Biochemist: The target is an Hpt domain-containing protein from Azohydromonas, possibly just one domain of it.

Target sequence: MTRPDDRVPDAPPPAAGASAALLPVLDAASVQRLRELDPDGRNGLIARILDTFVESLVRHAREFAQARAAGDHDALRRVAHTLKSSSASVGALDLSRTCADVERRVREGDVAALDAPLDLLAAHLQRLLVLAGRAAADSR

Starting nanobody, numbered sequentially along the chain: QVQLQESGGGLVQPGGSLRLSCAASGSISGIALMGWYRQPPGKQREWVATIFFTGSTDYADSVKGRFAISRDNAKNTVYLQMNDLKPEDTAVYYCNAFGGRRNSWGQGTQVTVSS

Here is the predicted structure of the unmutated complex.
Amino acid sequence: MTRPDDRVPDAPPPAAGASAALLPVLDAASVQRLRELDPDGRNGLIARILDTFVESLVRHAREFAQARAAGDHDALRRVAHTLKSSSASVGALDLSRTCADVERRVREGDVAALDAPLDLLAAHLQRLLVLAGRAAADSR
Amino acid sequence: QVQLQESGGGLVQPGGSLRLSCAASGSISGIALMGWYRQPPGKQREWVATIFFTGSTDYADSVKGRFAISRDNAKNTVYLQMNDLKPEDTAVYYCNAFGGRRNSWGQGTQVTVSS
């Protein structure tokens, strides 16, 4: 059985999100701050935060790809802006720092050498999505 | 809700080729990656290949150089070109799509490599 409490037993709880597979690659101090908001994990807060984060990664990954194919630097800046803060809040610090670099470069007009930072951003997105996707594939 | 439909499986001799297709329909706007898994007889399901929203691809070591995954975005279809097939490639092949919380899976298509 699961933990007592606000689990009224009508239906089994939803399967743990694939998003927990991200925890080993997230910044430990950031994860600890999140755990303090839900001691003992009774409210499932971390799982919900990470599920929301992965859903945001999926949506922004599509926007990133579309913007990059179109050469739309302002759209790239907007995606980077959003991912910068959401990834920082969960401790995905490599992604957050790369997003900050892309946002800054576009804002300052430094767009001639943007391909390398964009490749790095895509690589960080890909790493996180692969972890979440393979964990989801291993659960039923 | 995403529906996945595989096709293209069959019986083939060693050294032969097959091309699998996976057509996606429904709420496909949320799919970030698609790929193929396979389940050999009596074994656990194993990852084969993935294609990302960027077009980048990745493969299991056992199939590198022989298999190629590709995507036709206009048709929302992913393909697995399988060349130089070996008896070890015998399995049910499953298409998979990941869009956040859960994978969507097809029904599977049988590939049998046998003399």

Structural biologist: Every structure and binding outcome here is a prediction from a modelled interface, not a measurement.

Biochemist: The first design changes the binder's phenylalanine 52 to tyrosine and glycine 100 to serine. Phe52, in CDR2, rests against the target's Gln126 and Val130, while Gly100, in CDR3, grazes its Val54 and Val58. Does the pair reduce affinity?

Structural biologist: Yes, predicted affinity falls sharply, and no reliable bound arrangement emerges. Either added hydroxyl might crowd the interface, but their effects can't be separated. Both substitutions are dropped.

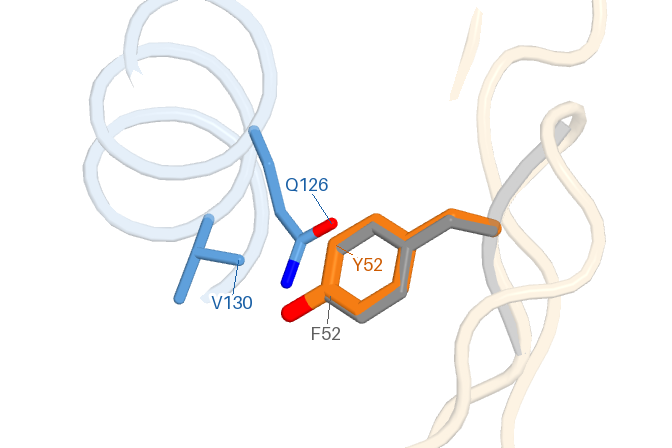
Phenylalanine 52 to tyrosine, overlaid on the earlier pose near Gln126 and Val130, with the old side chain gray, the new one orange and target residues blue. The close-ups each come from a single predicted structure, whose polar contacts are dashed; a bond that most other predictions lack is treated as absent in the text.

Biochemist: The binder's Asn103, in CDR3, hydrogen-bonds to the backbone of target Gly133 and Ala136 and lies against Ala136 and Ala137. How does asparagine 103 to serine affect recognition?

Structural biologist: Predicted recognition improves. Serine gives up those contacts and hydrogen-bonds to the backbone of Ala137 instead. A shorter polar side chain probably fits more easily against this helix end. This becomes the best design so far.

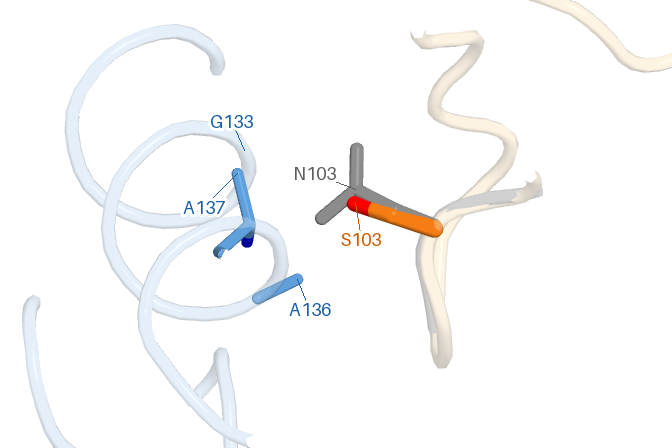
Asparagine 103 to serine, with target Gly133, Ala136 and Ala137.

Biochemist: In CDR2, Phe52 contacts target Gln126 and Val130, and Ser56 hydrogen-bonds to Gln126. Might phenylalanine 52 to leucine with serine 56 to glycine bind more poorly?

Structural biologist: No, it should bind much better. Leu52 sits against Gln126 and Leu129, while Gly56 only brushes Gln126. The binder gains backbone hydrogen bonds from Thr57 to Gln126 and from Ile31 to target Arg62, though its Phe53 leaves target Leu125 and Leu129. Smaller residues may let the loop settle differently, but neither earns the credit alone. Both are carried forward with Ser103.

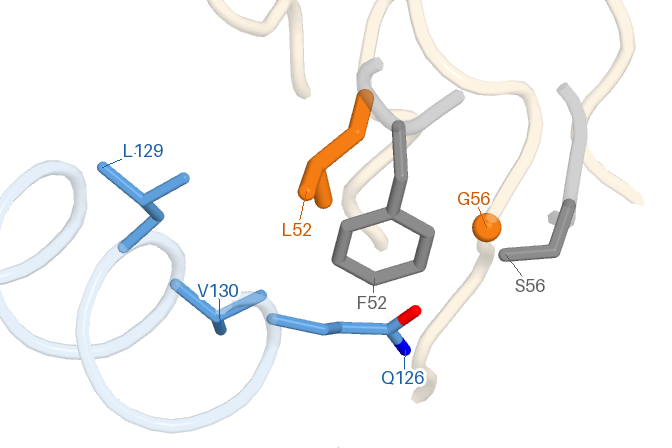
Phenylalanine 52 to leucine and serine 56 to glycine, with target Gln126, Leu129 and Val130.

Biochemist: Phe98, in CDR3, lies against the target's Val54, Ala132, Gly133 and Ala136. Would phenylalanine 98 to leucine hurt the binder's grip?

Structural biologist: Yes, it is predicted to weaken binding greatly. Leucine loses Val54 and only skims the others. Alanine and glycine leave a shallow surface on the target helix, which a broad ring presumably covers better. Phe98 stays.

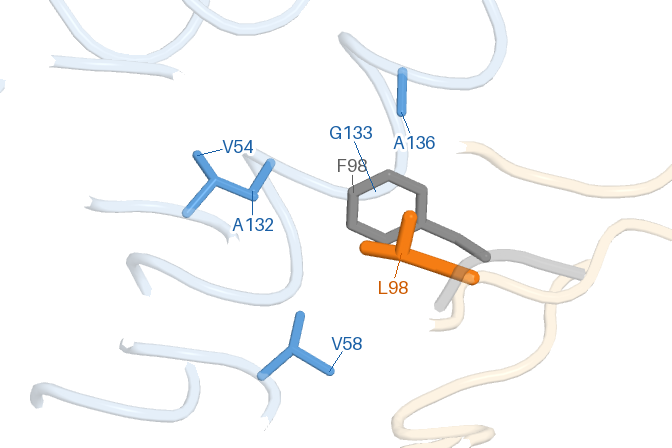
Phenylalanine 98 to leucine, with target Val54, Val58, Ala132, Gly133 and Ala136.

Biochemist: Arg102, also in CDR3, has no lasting contact with the target. Is the effect of arginine 102 to proline on affinity positive, negative or null?

Structural biologist: Strongly negative in the prediction, so it is discarded. Proline makes no lasting contact either, so contacts don't explain the loss. Its ring restricts the backbone and removes an amide hydrogen, which could distort the loop.

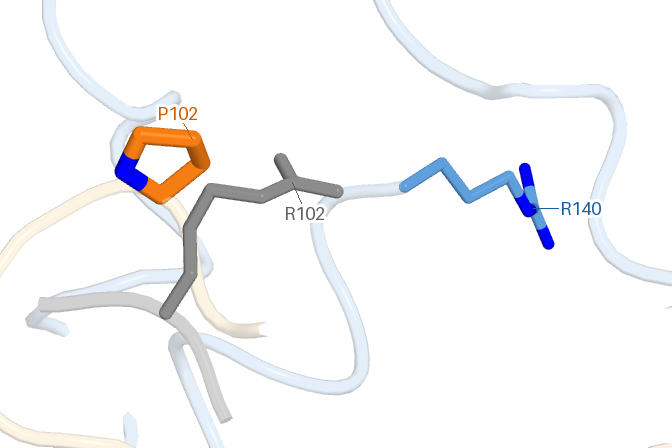
Arginine 102 to proline, with target Arg140.

Biochemist: In the best design so far, Ser103 only lightly touches target Ala136 and Ala137. Does serine 103 to methionine reduce affinity?

Structural biologist: Yes, computed affinity drops steeply, even though methionine presses against Gly133, Ala136 and Ala137. Since serine also outperforms asparagine, I infer that this spot favors a small polar residue over additional contact. Ser103 remains.

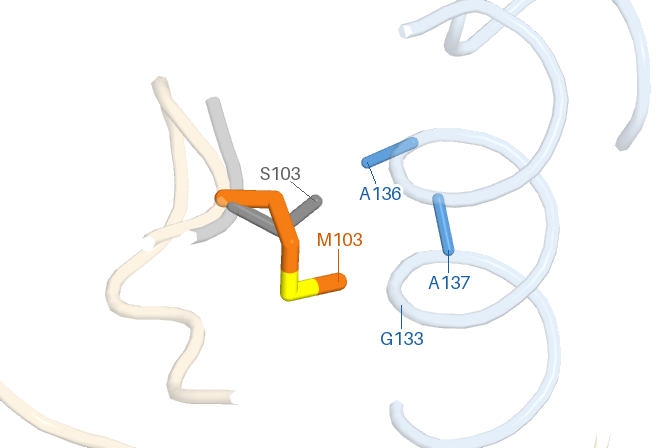
Serine 103 to methionine, with target Gly133, Ala136 and Ala137.

Biochemist: The binder's Gly100 skims target Val54, Glu55 and Val58. Can you help me understand what glycine 100 to lysine does to recognition?

Structural biologist: Recognition suffers in the model. Lysine finds no stable partner, despite the nearby glutamate. The binder's Arg101 and Ser103 gain contact with target Asp51 and Ala136 respectively, but Ile31 loses its backbone hydrogen bond to Arg62. The loop may need glycine's size or flexibility, and glycine is retained.

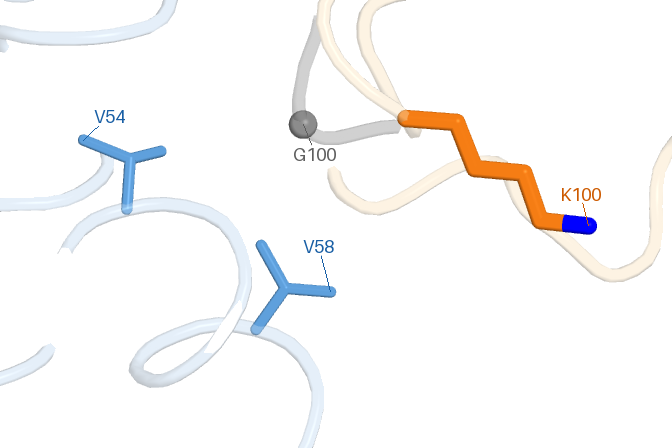
Glycine 100 to lysine, with target Val54 and Val58.

Biochemist: Ala32, in CDR1, contacts target Val58, and Arg101, in CDR3, forms a salt bridge with target Glu55. Might alanine 32 to glycine with arginine 101 to leucine bind more poorly?

Structural biologist: Yes, far poorer binding is expected. Gly32 hardly reaches Val58. Leu101 lies against target Asp51, Val54 and Glu55 but cannot pair with either charge, and Phe98 picks up target Ala18. Losing the methyl group, the salt bridge or both could be responsible. Neither substitution is kept.

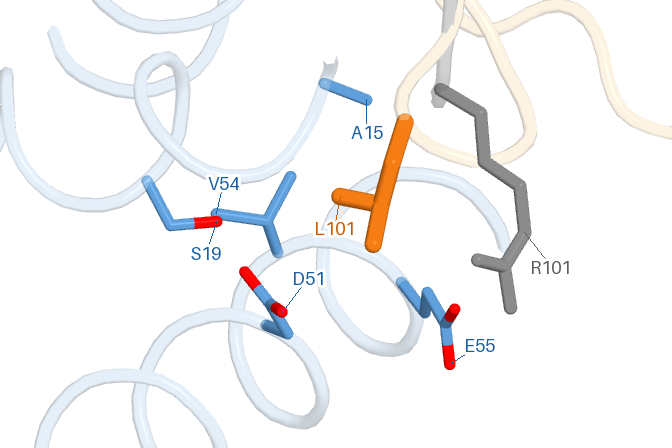
Arginine 101 to leucine, with target Ala15, Ser19, Asp51, Val54 and Glu55.

Biochemist: Gly99, in CDR3, makes only glancing contact with target Val58. Would glycine 99 to methionine hurt the grip?

Structural biologist: No, predicted binding holds about steady. Methionine makes no persistent contact, suggesting that there is room for a side chain but little for this one to grasp. The best design so far is unchanged.

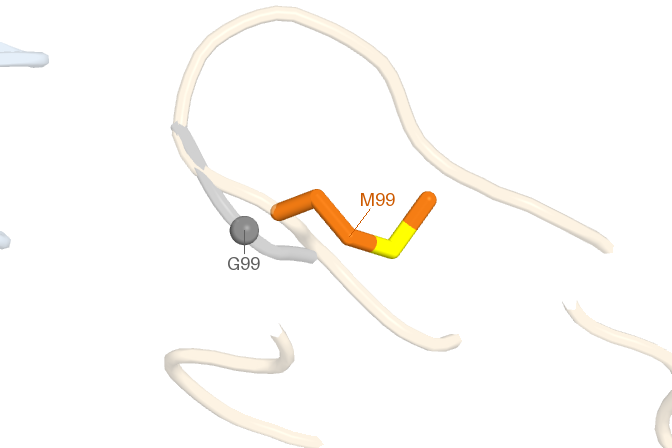
Glycine 99 to methionine, with no target residue close enough to draw.

Biochemist: Back to Gly100, beside target Val54, Glu55 and Val58. Is the effect of glycine 100 to arginine positive, negative or null?

Structural biologist: Negative, by prediction. Like lysine, arginine fails to engage the target consistently, although Ser103 gains contact with Ala136. A nearby acid apparently isn't enough to make a positive charge useful, so the substitution is set aside.

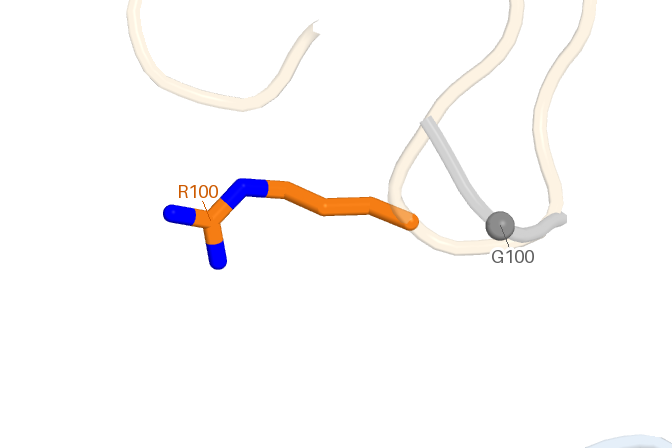
Glycine 100 to arginine, with the old binder overlaid on the new pose and no target residue close enough to draw.

Biochemist: Does glycine 100 to tyrosine, beside those same target residues, reduce affinity?

Structural biologist: Yes, modelled affinity decreases greatly. Tyrosine merely grazes Glu55 and Val58. The binder's Thr54 gains contact with target Ala65, and Arg101 forms a salt bridge with Asp51, without rescuing the design. Charged and aromatic replacements both fare poorly, which points to tight space or a backbone shape that needs glycine. Gly100 stays.

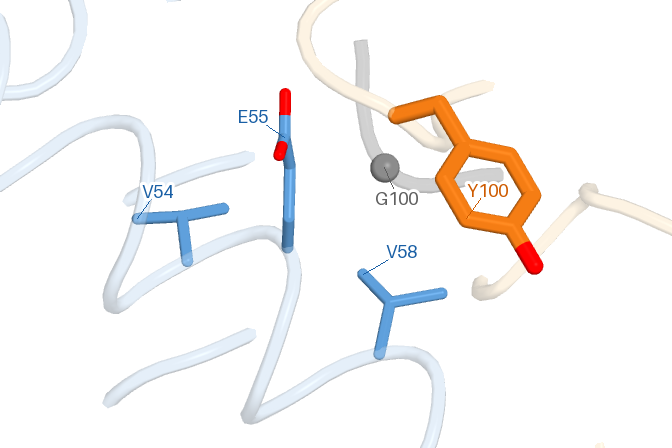
Glycine 100 to tyrosine, with target Val54, Glu55 and Val58.

Biochemist: I wonder about Gly99, with its faint contact to target Val58. How does glycine 99 to asparagine affect recognition?

Structural biologist: Predicted recognition improves. Asparagine still only brushes Val58, so the contacts offer no explanation. It might steady the loop in a way methionine doesn't, but that is conjecture. Asn99 joins Leu52, Gly56 and Ser103 in the best design so far.

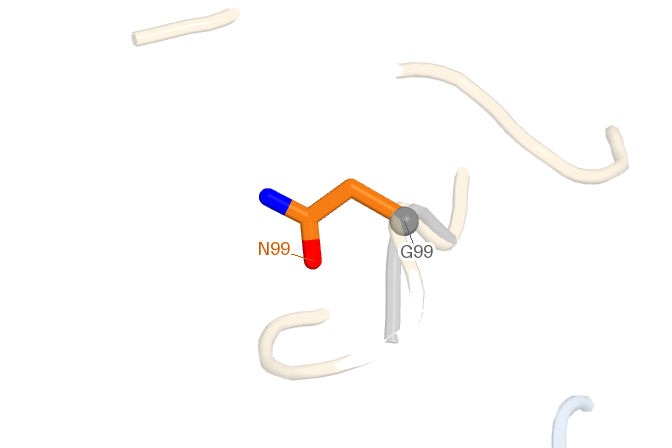
Glycine 99 to asparagine, with the old binder overlaid on the new pose and no target residue close enough to draw.

Biochemist: The binder's Arg102 still has no regular partner on the target. Might arginine 102 to valine bind more poorly?

Structural biologist: No, binding should be similar. Valine also makes no lasting contact. The charge therefore seems dispensable, and proline's penalty more likely reflects its backbone constraints. With no clear gain, Arg102 remains.

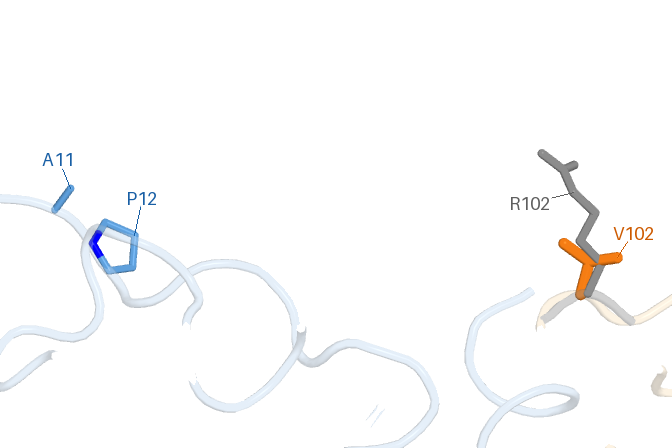
Arginine 102 to valine, with target Ala11 and Pro12.

Biochemist: Gly30, in CDR1, makes a backbone hydrogen bond to target Arg62, and Phe53, in CDR2, rests against target Ala61 and Arg62. Would glycine 30 to phenylalanine with phenylalanine 53 to glycine hurt the grip?

Structural biologist: Yes, binding is expected to weaken. Phe30 lies against Val58 and Arg62, and Thr54 reaches target Ala65. However, Gly53 loses hold of the target, and the backbone hydrogen bonds from binder positions 30 and 31 to Arg62 disappear. The new ring seems not to repay those losses, though either substitution could be responsible. Both are dropped.

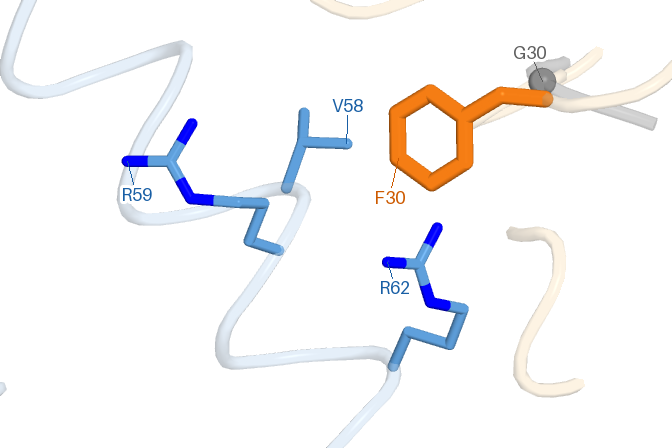
Glycine 30 to phenylalanine, with target Val58, Arg59 and Arg62.

Biochemist: With Asn99 beside it, Phe98 still covers target Val54, Ala132, Gly133 and Ala136. Is phenylalanine 98 to leucine now positive, negative or null?

Structural biologist: Strongly negative again in the prediction. Leucine loses Val54 and scarcely meets the rest. The binder's Trp47 gains contact with target Val130, while Gly30 loses its hydrogen bond to Arg62. The ring appears to matter with either neighbor, and it stays.

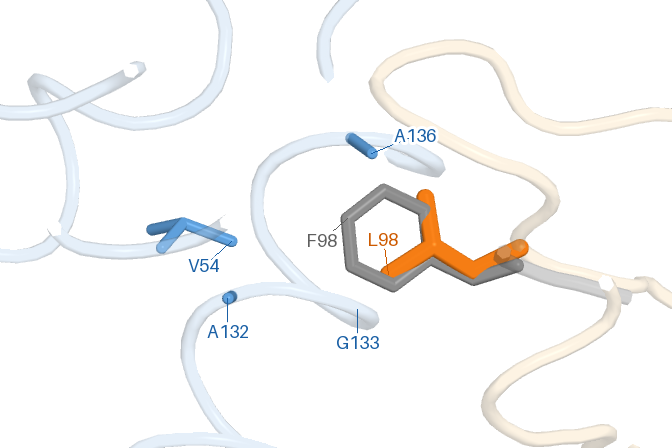
Phenylalanine 98 to leucine, with target Val54, Ala132, Gly133 and Ala136.

Biochemist: Thr57, in CDR2, hydrogen-bonds through its backbone to target Gln126. Does threonine 57 to serine reduce affinity?

Structural biologist: No, computed affinity seems steady. Serine keeps that bond, which presumably has no need of threonine's methyl group. Nearby, the binder's Thr54 gains contact with target Ala61 and Ala65 as Phe53 releases Ala61 and Arg62. The substitution isn't adopted.

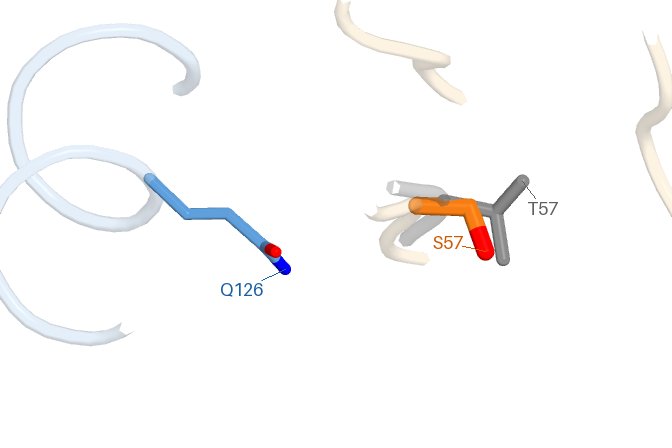
Threonine 57 to serine, with target Gln126.

Biochemist: Thr50, in CDR2, touches target Val130, and Arg101 pairs with target Glu55. What do threonine 50 to aspartate and arginine 101 to phenylalanine together do to recognition?

Structural biologist: Predicted recognition suffers badly. The binder's Asp50 and Asp58 form salt bridges with target Arg134, but Phe101 touches Glu55 without any charge pairing. Thr57 loses its bond to Gln126, Leu33 shifts from target Leu129 to Val130, and Ser29 replaces Gly30 in bonding to Arg62. A charge beside hydrophobic Val130 may be costly, as may losing Arg101, but neither is isolated. Both substitutions are discarded.

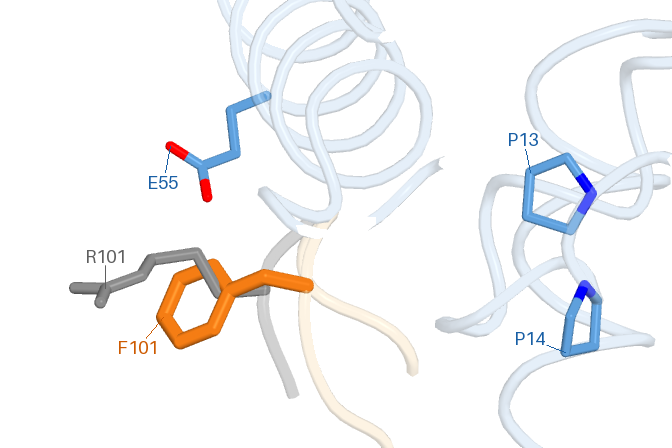
Arginine 101 to phenylalanine, with target Pro13, Pro14 and Glu55.

Biochemist: The binder's Thr54, in CDR2, just reaches target Ala65, while Phe98 spans target Val54, Ala132, Gly133 and Ala136. Might threonine 54 to isoleucine with phenylalanine 98 to leucine bind more poorly?

Structural biologist: Yes, much poorer binding is expected. Ile54 meets target Ala61 and Leu125, while Phe53 loses Ala61 and Leu98 holds only Gly133. Arg101 gains a salt bridge to Asp51, and Ser29 again takes over from Gly30 at Arg62. Leu98 alone carries a large predicted penalty, so it probably explains this one, leaving isoleucine's own effect unknown. Neither is kept.

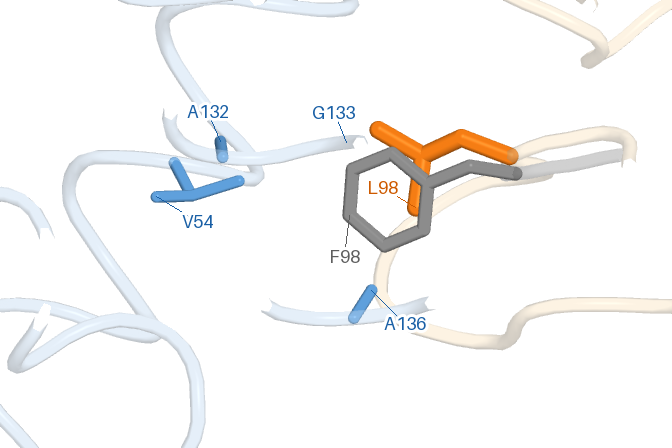
Phenylalanine 98 to leucine, with target Val54, Ala132, Gly133 and Ala136.

Biochemist: Which design is best overall?

Structural biologist: The one combining phenylalanine 52 to leucine, serine 56 to glycine, glycine 99 to asparagine and asparagine 103 to serine. It is predicted to bind far better than the start, with a confidently modelled interface.

Final sequence: QVQLQESGGGLVQPGGSLRLSCAASGSISGIALMGWYRQPPGKQREWVATILFTGGTDYADSVKGRFAISRDNAKNTVYLQMNDLKPEDTAVYYCNAFNGRRSSWGQGTQVTVSS

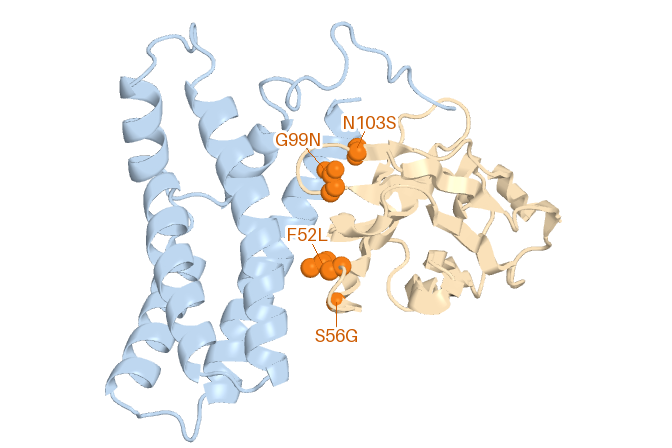
The final complex, with the target pale blue, the binder pale orange and side chains that differ from the start as orange spheres.

Biochemist: What does this target want from a binder?

Structural biologist: The predictions favor close, largely hydrophobic coverage of its helices. In CDR3, that means an aromatic Phe98 over target Val54, Ala132, Gly133 and Ala136, asparagine at 99, glycine at 100 and a small polar serine at 103. Arg101 pairs with Glu55 and looks worth keeping, although it is only ever replaced alongside another substitution.

In CDR2, they favor Leu52 and Gly56 together, beside target Gln126 and Leu129, with Thr50 against Val130, Phe53 against Ala61 and Arg62, and the backbone at 57 bonding to Gln126. CDR1 offers the Gly30 and Ile31 backbone to Arg62, Ala32 to Val58 and Leu33 to Leu129. Framework residues Tyr37, Arg45 and Trp105 meet target Ala137, and Trp47 meets Arg134, though none is varied.

The predictions argue against leucine at binder position 98, large side chains at 100, proline at 102 and methionine at 103. Extra contacts or salt bridges are not enough in themselves, since several designs gain them and are still predicted to bind worse.